# Minibinder design against a methionyl-tRNA formyltransferase-like protein

Target, from Gammaproteobacteria (possibly one domain of the protein): MDKLVTILRQATANVDSMYFKLIQYEADDVYRERVYCYELYHQMRCVWDYDDFILNGEVDKAGHPALEGSKVARAKPDFLVHYPGCMLKNDTVIEVKSTNAANGPIKTDLTNLAEFKNKVAYKRAIFLIYGSGFSNKYWIDKVSSIAKKVEQSATIELWRHHTCSVPAEFLGNISIGKST

Starting binder, 69 residues: MTPEERKRLEEKLAEARTEFRAAQAESDNAIDDPTIPESVEQEIFNREAQAFHAYKRALRELKEKLRAQ

A model of the two together, with the target as the first chain:
């Protein structure tokens, strides 16, 4: 059984609507990624049974000095699943974007995921999109197209959290890296 | 907040939303177009990000003023 998948599905299912949206103006939902990530961190901590690893989140990024290691360690992913000071226990890096996200920030997140896998030896990378906007196919296609523009090659998981109080779902693996 | 200020903030927000959606569409077209030079594509991405930030700022300003009533 994949403990992290179970934790992520349970935690996302517990993110209530008040942490999902910032405000609705006319027909649009506008999301606050920081608020979502705080609640997701809390919910993952509530069900955390992945005992060989710790979860680092927003607290570790609030003005904290760059992580040890390369220039990539200065990037502050939304979540790290690891054991600090032990490179053999760099389990998972997670970046989160709402369906409001612009393409440039998405490319930056995909670049960070690839770099954490390649340069910091993280075994797993997850890109999590949350919000109700656009179909799952739209996001698979869009993320795949942006991923082809990233210099470093890596395989990552794409996840979608479409609806508050419903578990996020795995959409598939995405190949990062320029193609011929 | 006066009715005039509320109207001004709502018009600012609507304008920022329109600009963001236009920039978003241009950016989405660019990611699927192999003929666009990387430097042009990056500029399109930058405009989208700037327009998104402007939209969020306009929304936050309106929300803060409404809560202050």
């Amino acid at each position: 059984m994949d403990k992290l998948v179970t934790i992520l599905r349970q935690a996302t299912a517990n993110v209530d609507s008040m942490y999902f949206k910032l405000i609705q103006y006319e027909a649009d939902d506008v999301y606050r990624e920081r608020v979502y990530c705080y609640e997701l961190y809390h919910q993952m901590r509530c069900v955390w049974d992945y005992d060989d690893f710790i979860l680092n989140g927003e607290v570790d990024k609030a003005g904290h000095p760059a992580l040890e290691g390369s220039k990539v360690a200065r990037a502050k992913p939304d979540f790290l699943v690891h054991y600090p000071g032990c490179m053999l226990k760099n389990d998972t890096v997670i970046e989160v974007k709402s369906t409001n996200a612009a393409n440039g920030p998405i490319k930056t997140d995909l670049t960070n995921l690839a770099e954490f896998k390649n340069k910091v030896a993280y075994k797993r990378a997850i890109f999590l999109i949350y919000g109700s906007g656009f179909s799952n196919k739209y996001w698979i296609d869009k993320v795949s197209s942006i991923a082809k523009k990233v210099e470093q090659s890596a395989t990552i998981e794409l996840w979608r959290h479409h609806t508050c109080s419903v578990p996020a779902e795995f959409l598939g693996n995405i190949s990062i890296g320029k193609s011929t | 907040m006066t009715p005039e200020e509320r109207k001004r903030l709502e018009e600012k927000l609507a304008e920022a939303r329109t600009e963001f959606r236009a920039a978003q569409a241009e950016s989405d077209n660019a990611i699927d177009d192999p003929t666009i030079p990387e430097s042009v594509e990056q500029e399109i991405f930058n405009r989208e990000a700037q327009a998104f930030h402007a939209y969020k700022r306009a929304l936050r300003e309106l929300k803060e003023k409404l809560r202050a009533q």

The site spans target loops and helices. The loops present Leu22, Ile23, Tyr25, Asp29, Val30 and the stretch from Thr99 to Ala102, while the helices supply Asn103, Gly104, Tyr138, Lys142, Ser145, Ile146 and Lys149. The binder meets this surface with two helices, and all mutations below are in the binder. Every structure is a computational prediction, and every outcome is calculated from its interface rather than measured.

## Round 1: Glu10 to Asp, Leu13 to Ser, Ser27 to Ala, Phe45 to Tyr

This variant ranks far lower than the start, and the model cannot place it reliably. Originally, Leu13 rests against target Tyr25, which Glu10 grazes. Ser27 hydrogen-bonds to target Asn103, and Phe45 lies against target Asn103 and Gly104. Ala27 lacks the bonding hydroxyl and Ser13 offers little hydrophobic surface, but no single mutation can be blamed.

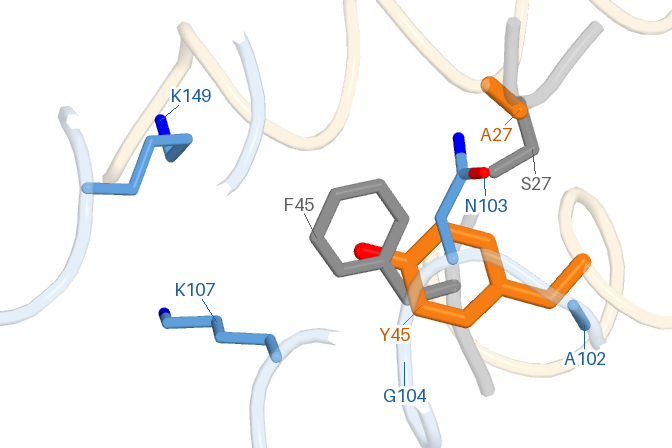
Phe45 to Tyr and Ser27 to Ala near target Asn103 and Gly104, with old side chains gray, new ones orange and target residues blue. Only one of the repeated predictions is pictured each time, with dashes for its possible hydrogen bonds; the text follows the consensus of the predictions, so the two can differ.

## Round 2: Phe45 to Leu, Lys63 to Arg

The predicted effect of the pair is strongly negative, leaving no dependable pose. Leucine replaces the flat ring over target Asn103 and Gly104, while arginine changes the side chain touching target Ile23. A ring may suit the exposed backbone of a glycine better, though either mutation could be responsible.

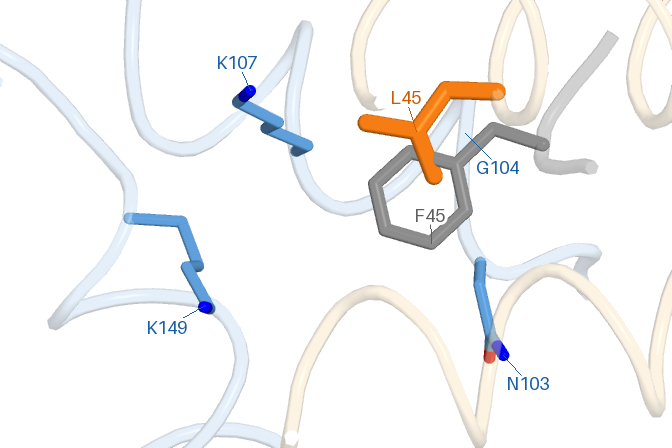
Phe45 to Leu beside target Asn103, Gly104, Lys107 and Lys149.

## Round 3: Ala25 to Arg, Ser27 to Val, Glu43 to Ala, Lys63 to Arg

By the model, this design is far less likely to bind, and its placement is uncertain. Ala25 and Glu43 have no consistent target partner in the start. Valine cannot reproduce the side-chain hydrogen bond from Ser27 to target Asn103, and Arg63 again replaces the lysine at target Ile23. Their effects cannot be separated.

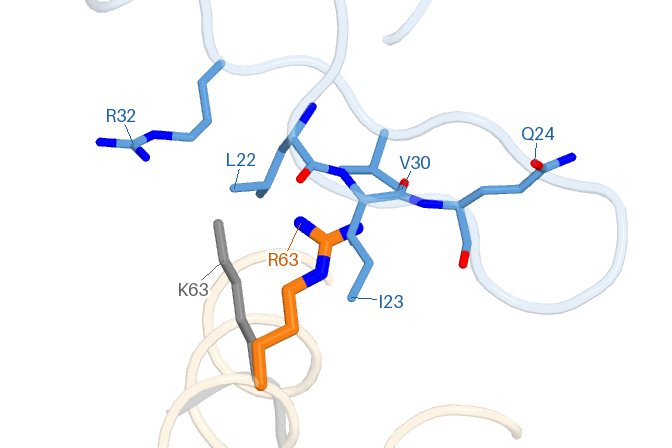
Lys63 to Arg, overlaid on the earlier pose, near target Leu22, Ile23 and Arg32.

## Round 4: Arg21 to Lys, Phe45 to Ser, Leu59 to Trp, Lys63 to Phe

The modelled interface deteriorates sharply, with no settled arrangement. In the start, Arg21 brushes target Asp28, Leu59 nestles among target Ile23, Tyr25 and Val30, and Lys63 also meets Ile23. The variant puts bulky rings at 59 and 63 and removes the ring covering target Gly104. That removal is a plausible but unproven cause.

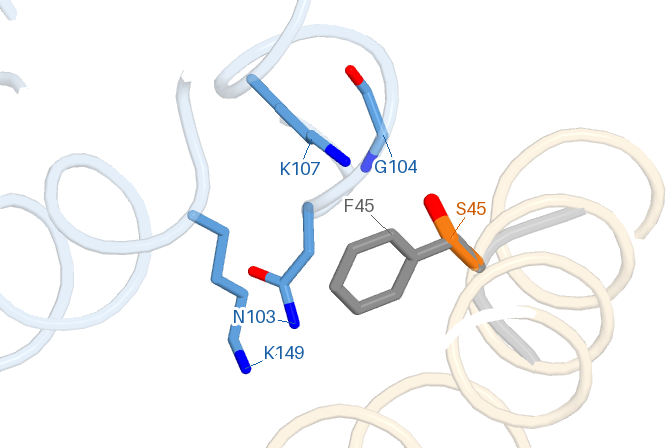
Phe45 to Ser, overlaid on the earlier pose, beside target Asn103 and Gly104.

## Round 5: Glu41 to Asp

Aspartate at 41 ranks far lower and yields no trustworthy pose. Glu41 both lies along target Lys149 and forms a salt bridge with it. Aspartate keeps the charge but is one methylene shorter, which suggests that reach matters here. It is also a poorer helix former.

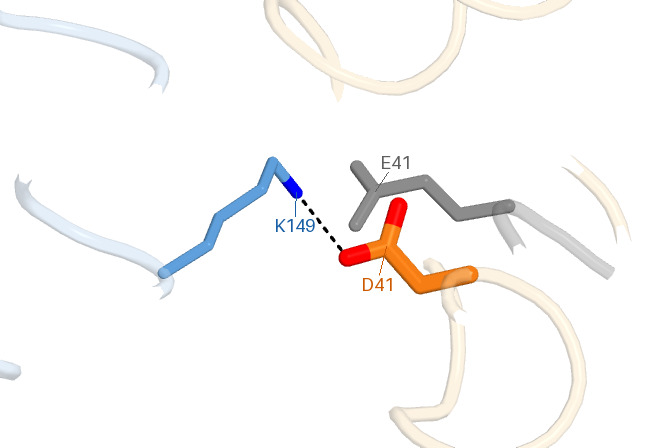
Glu41 to Asp beside target Lys149.

## Round 6: Phe20 to Ala, Glu41 to Asp

These mutations have a large negative predicted effect, and the docking is again unresolved. Alanine removes a ring that only skims target Asn100. Since shortening the partner of target Lys149 already causes such a drop alone, the round says little about position 20.

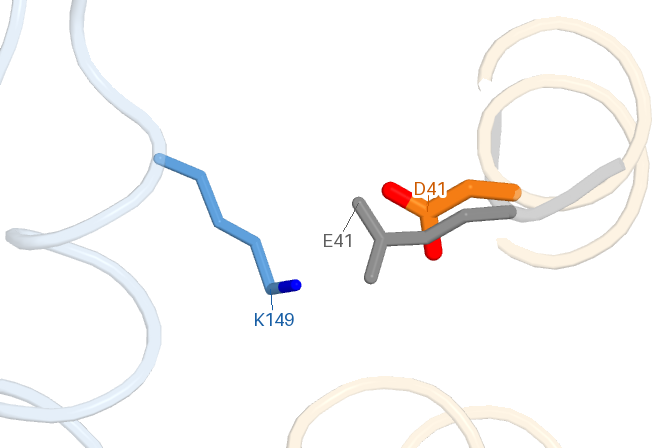
Glu41 to Asp, overlaid on the earlier pose, next to target Lys149.

## Round 7: Arg21 to Gly

With glycine at 21, the design is much less likely to bind, by the model, which finds no convincing placement. The faint contact of Arg21 with target Asp28 hardly explains this. Glycine's flexibility may instead destabilize the first helix.

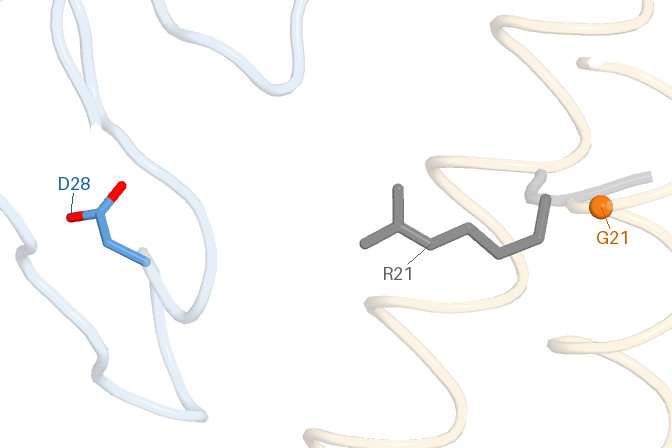
Arg21 to Gly near target Asp28.

## Round 8: Phe52 to Leu, Leu59 to Trp

The modelled interface improves greatly, and this design replaces the start as the running best. Where Leu59 touched target Ile23, Tyr25 and Val30, the larger tryptophan lies against Leu22, Val30 and Arg32. Its broad ring plausibly suits these aliphatic surfaces. Leu52 only grazes target Asn100, Ala101 and Ala102, whereas Phe52 sat against Asn100.

Elsewhere, binder Phe20 now settles on target Asn100, and binder Arg17 and Arg21 form salt bridges to target Asp29. The credit belongs to the pair, especially as Trp59 also appears in the low-ranking variant of round 4.

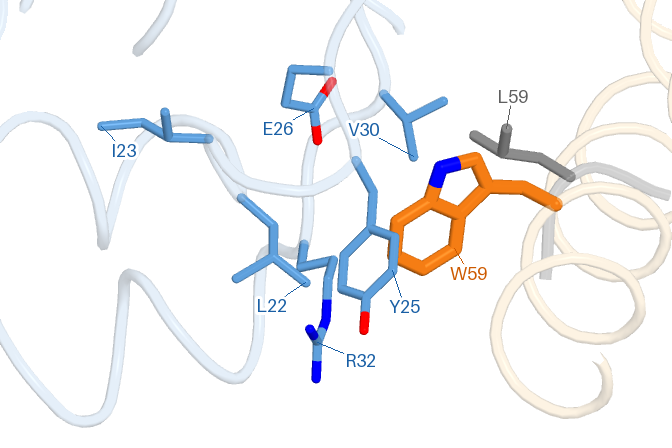
Leu59 to Trp among target Leu22, Ile23, Tyr25, Val30 and Arg32.

## Round 9: Gln24 to Arg, Glu48 to Tyr

This pair ranks far below the running best and cannot be positioned with confidence. Glu48 lies against target Ala102 and Asn103 and hydrogen-bonds to the Asn103 backbone, while Gln24 lightly touches target Thr99, Ala101 and Phe134. Larger side chains may crowd this stretch, and tyrosine is unlikely to reproduce the carboxylate's bond.

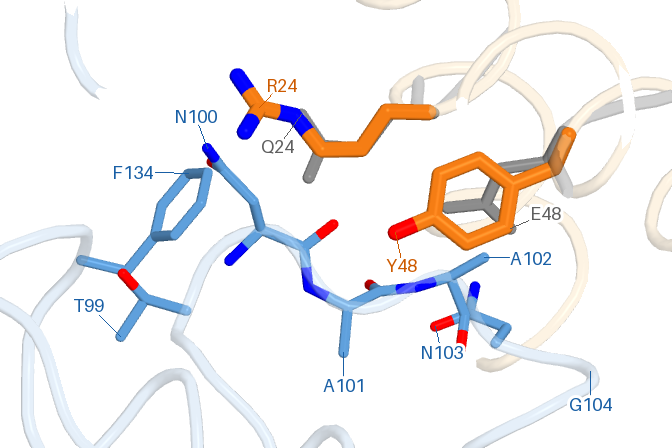
Glu48 to Tyr and Gln24 to Arg, overlaid on the earlier pose, around target Thr99 to Gly104 and Phe134.

## Round 10: Ile31 to Asn

Asparagine at 31 has a positive predicted effect and joins the running best. Isoleucine simply leans on target Ser145, Ile146 and Lys149. Asparagine hydrogen-bonds to Ser145 and Lys149 through both side chain and backbone, although binder Asp32 loses its bond to Ser145. This partly polar helix face appears to prefer an amide to a hydrocarbon.

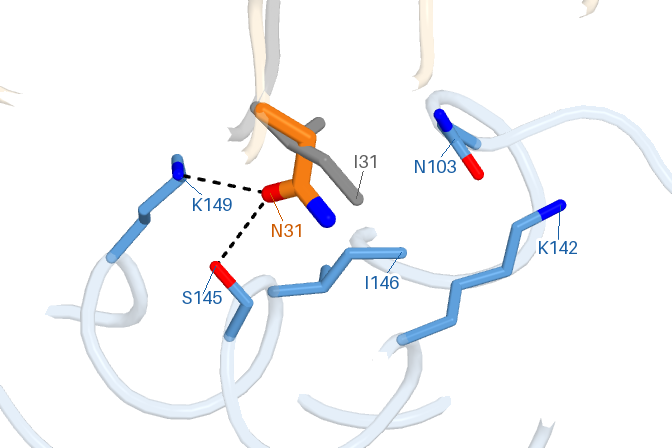
Ile31 to Asn against target Lys142, Ser145, Ile146 and Lys149.

## Round 11: Phe20 to Tyr, Arg21 to Met, Asp32 to Ser, Leu66 to Tyr

The design ranks higher, and all four mutations are carried forward. Tyr20 hydrogen-bonds to the backbone of target Asn100, where phenylalanine could only pack. Met21 gives up the salt bridge to target Asp29, Ser32 loses a faint contact with target Ser145, and Tyr66 meets target Tyr25 more loosely than leucine did.

Binder Asn31 trades its bonds to target Ser145 and its side-chain bond to Lys149 for one to the Lys142 backbone. Binder Asp28 gains packing with target Tyr138, as does Phe45 with target Lys149. The Tyr20 hydroxyl is an attractive explanation, but it is not tested alone.

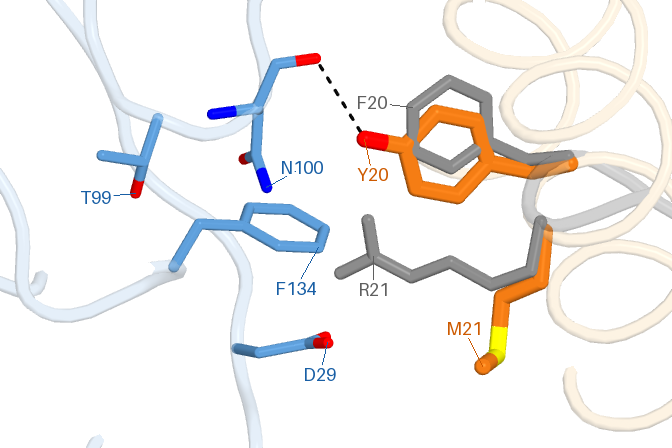
Phe20 to Tyr and Arg21 to Met near target Asp29, Thr99, Asn100 and Phe134.

## Round 12: Tyr55 to Asn

Asparagine at 55 makes the modelled interface deteriorate severely. Tyr55 hydrogen-bonds to target Asp29 and covers Val30, while the shorter asparagine merely brushes target Ala27. The binder shifts, losing the Arg17 salt bridge to target Asp29 and packing against target Phe134 and Tyr138. New contacts with target Lys107 do not compensate, and binder Glu38 approaches the like-charged target Glu151. Tyrosine's ring and hydroxyl seem to anchor the pose.

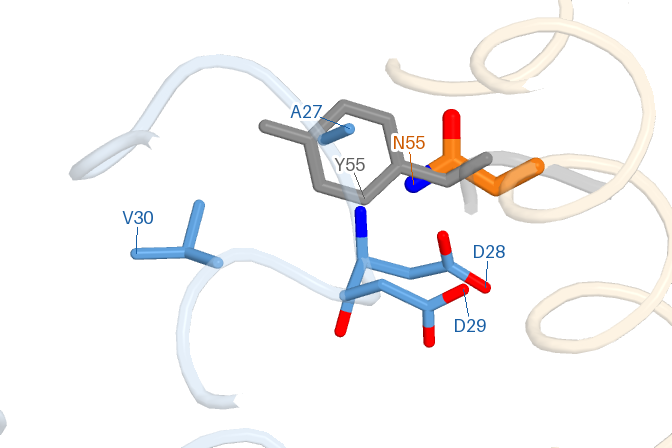
Tyr55 to Asn beside target Ala27, Asp28, Asp29 and Val30.

## Round 13: Arg17 to Met, Tyr20 to Thr

Binding becomes far less likely, by the model. Met17 rests on target Tyr25 instead of pairing with Asp29, and Thr20 falls short of the target Asn100 backbone. The pose moves, shedding packing against target Asn100, Phe134 and Tyr138 and again bringing binder Glu38 near target Glu151. Binder Asn31 and Gln42 gain hydrogen bonds, but these apparently cannot replace the lost anchors.

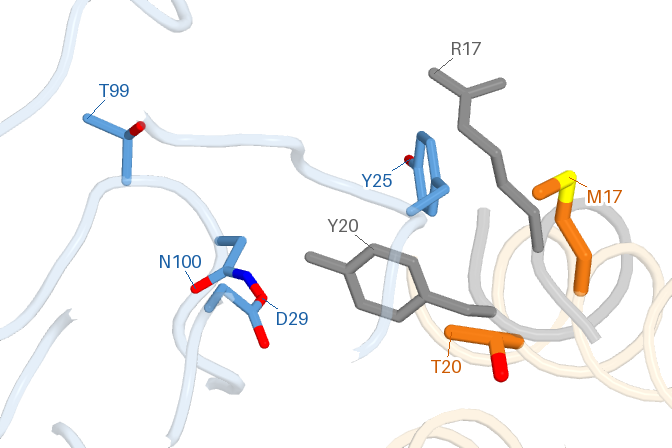
Tyr20 to Thr and Arg17 to Met near target Tyr25, Asp29 and Asn100.

## Round 14: Asn31 to Val, Glu48 to Trp, Trp59 to Met, Arg60 to Gln

The predicted effect is heavily negative, and no reliable complex emerges. Valine lacks the amide with which Asn31 bonds to the target backbone at Lys142 and Ile146. Trp48 removes the carboxylate at target Asn103, and Met59 offers less surface to target Leu22 and Val30. Arg60 has no regular partner to lose. Any of the first three could contribute.

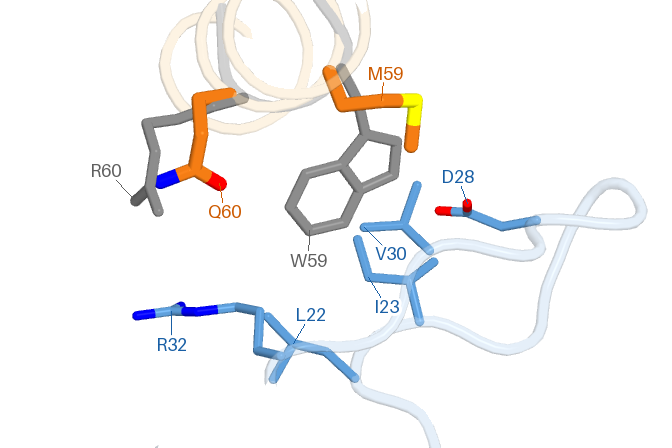
Trp59 to Met and Arg60 to Gln, overlaid on the earlier pose, near target Leu22, Val30 and Arg32.

## Round 15: Asp28 to Ser, Gln42 to Leu

This variant ranks much lower, with its position left in doubt. Binder Asp28 hydrogen-bonds to and presses against target Tyr138 and forms a salt bridge with Lys142, which neutral serine cannot do. Gln42 only skims target Lys107, so losing the aspartate is the likelier cause.

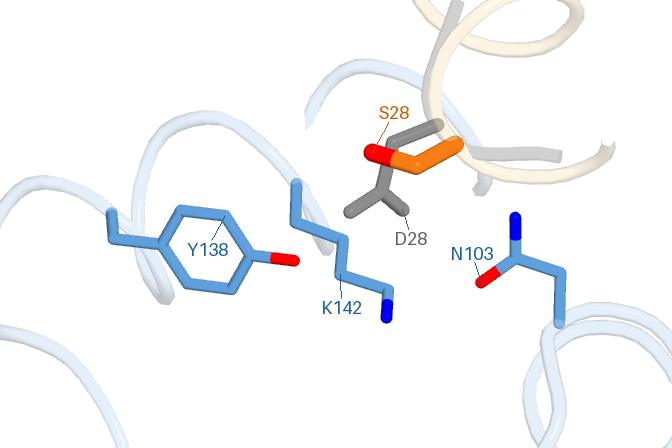
Asp28 to Ser near target Asn103, Tyr138 and Lys142.

## Round 16: Glu41 to Asn, Gln42 to Pro, Arg60 to Glu, Lys63 to Arg

The modelled interface deteriorates drastically and has no well-defined pose. Asn41 lacks the charge and length that Glu41 offers target Lys149, and proline at 42 probably disrupts the second helix. Arg60 and Lys63 have little or no target contact in the running best, making them weaker suspects.

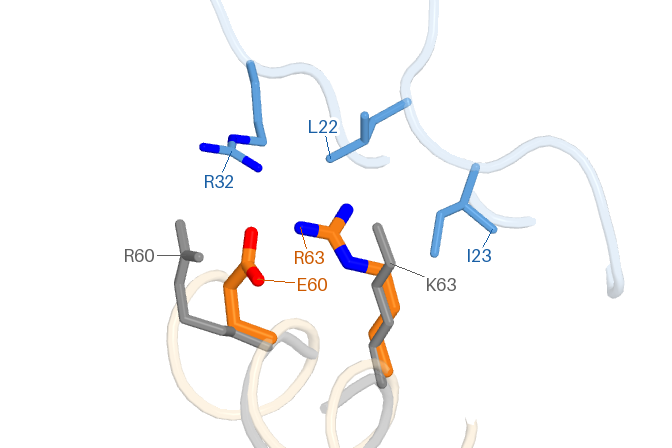
Lys63 to Arg and Arg60 to Glu, overlaid on the earlier pose, near target Leu22, Ile23 and Arg32.

## The resulting design

The best design comes from round 11 and combines the mutations of rounds 8, 10 and 11. It ranks far higher than the start, and its interface is predicted with confidence.

Final sequence: MTPEERKRLEEKLAEARTEYMAAQAESDNANSDPTIPESVEQEIFNREAQALHAYKRAWRELKEKYRAQ

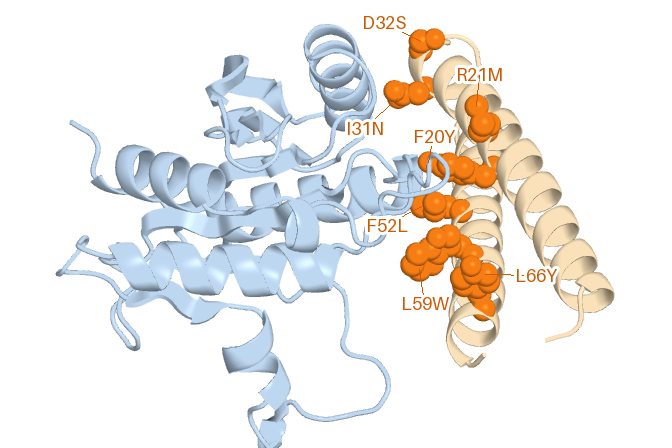
The final complex, with the target pale blue, the binder pale orange and side chains that differ from the start as orange spheres.

## What this target wants from a binder

Along the target helices, the predictions favor acidic binder residues facing lysines: Asp28 for Lys142, and the full length of Glu41 for Lys149. Binder Glu38 also pairs with target Lys178, though it is never varied. Position 31 does better with asparagine, which can reach the target backbone, than with isoleucine.

Around target Asn100 to Gly104, the favored design combines hydrogen bonds from Tyr20, Ser27 and Glu48 with packing from Phe45 and Leu52. At the target's Leu22 to Val30 loop, it uses a positive Arg17 for Asp29, the ring and hydroxyl of Tyr55 for Asp29 and Val30, and a broad Trp59 for Leu22 and Val30.

Single mutations give the firmest evidence, supporting Asn31 and arguing against Asp41, Asn55 and Gly21. The other preferences rest on grouped mutations and contacts. Overall, the predictions advise against shortening anchor side chains, removing their polar groups, or putting glycine or proline into the helices.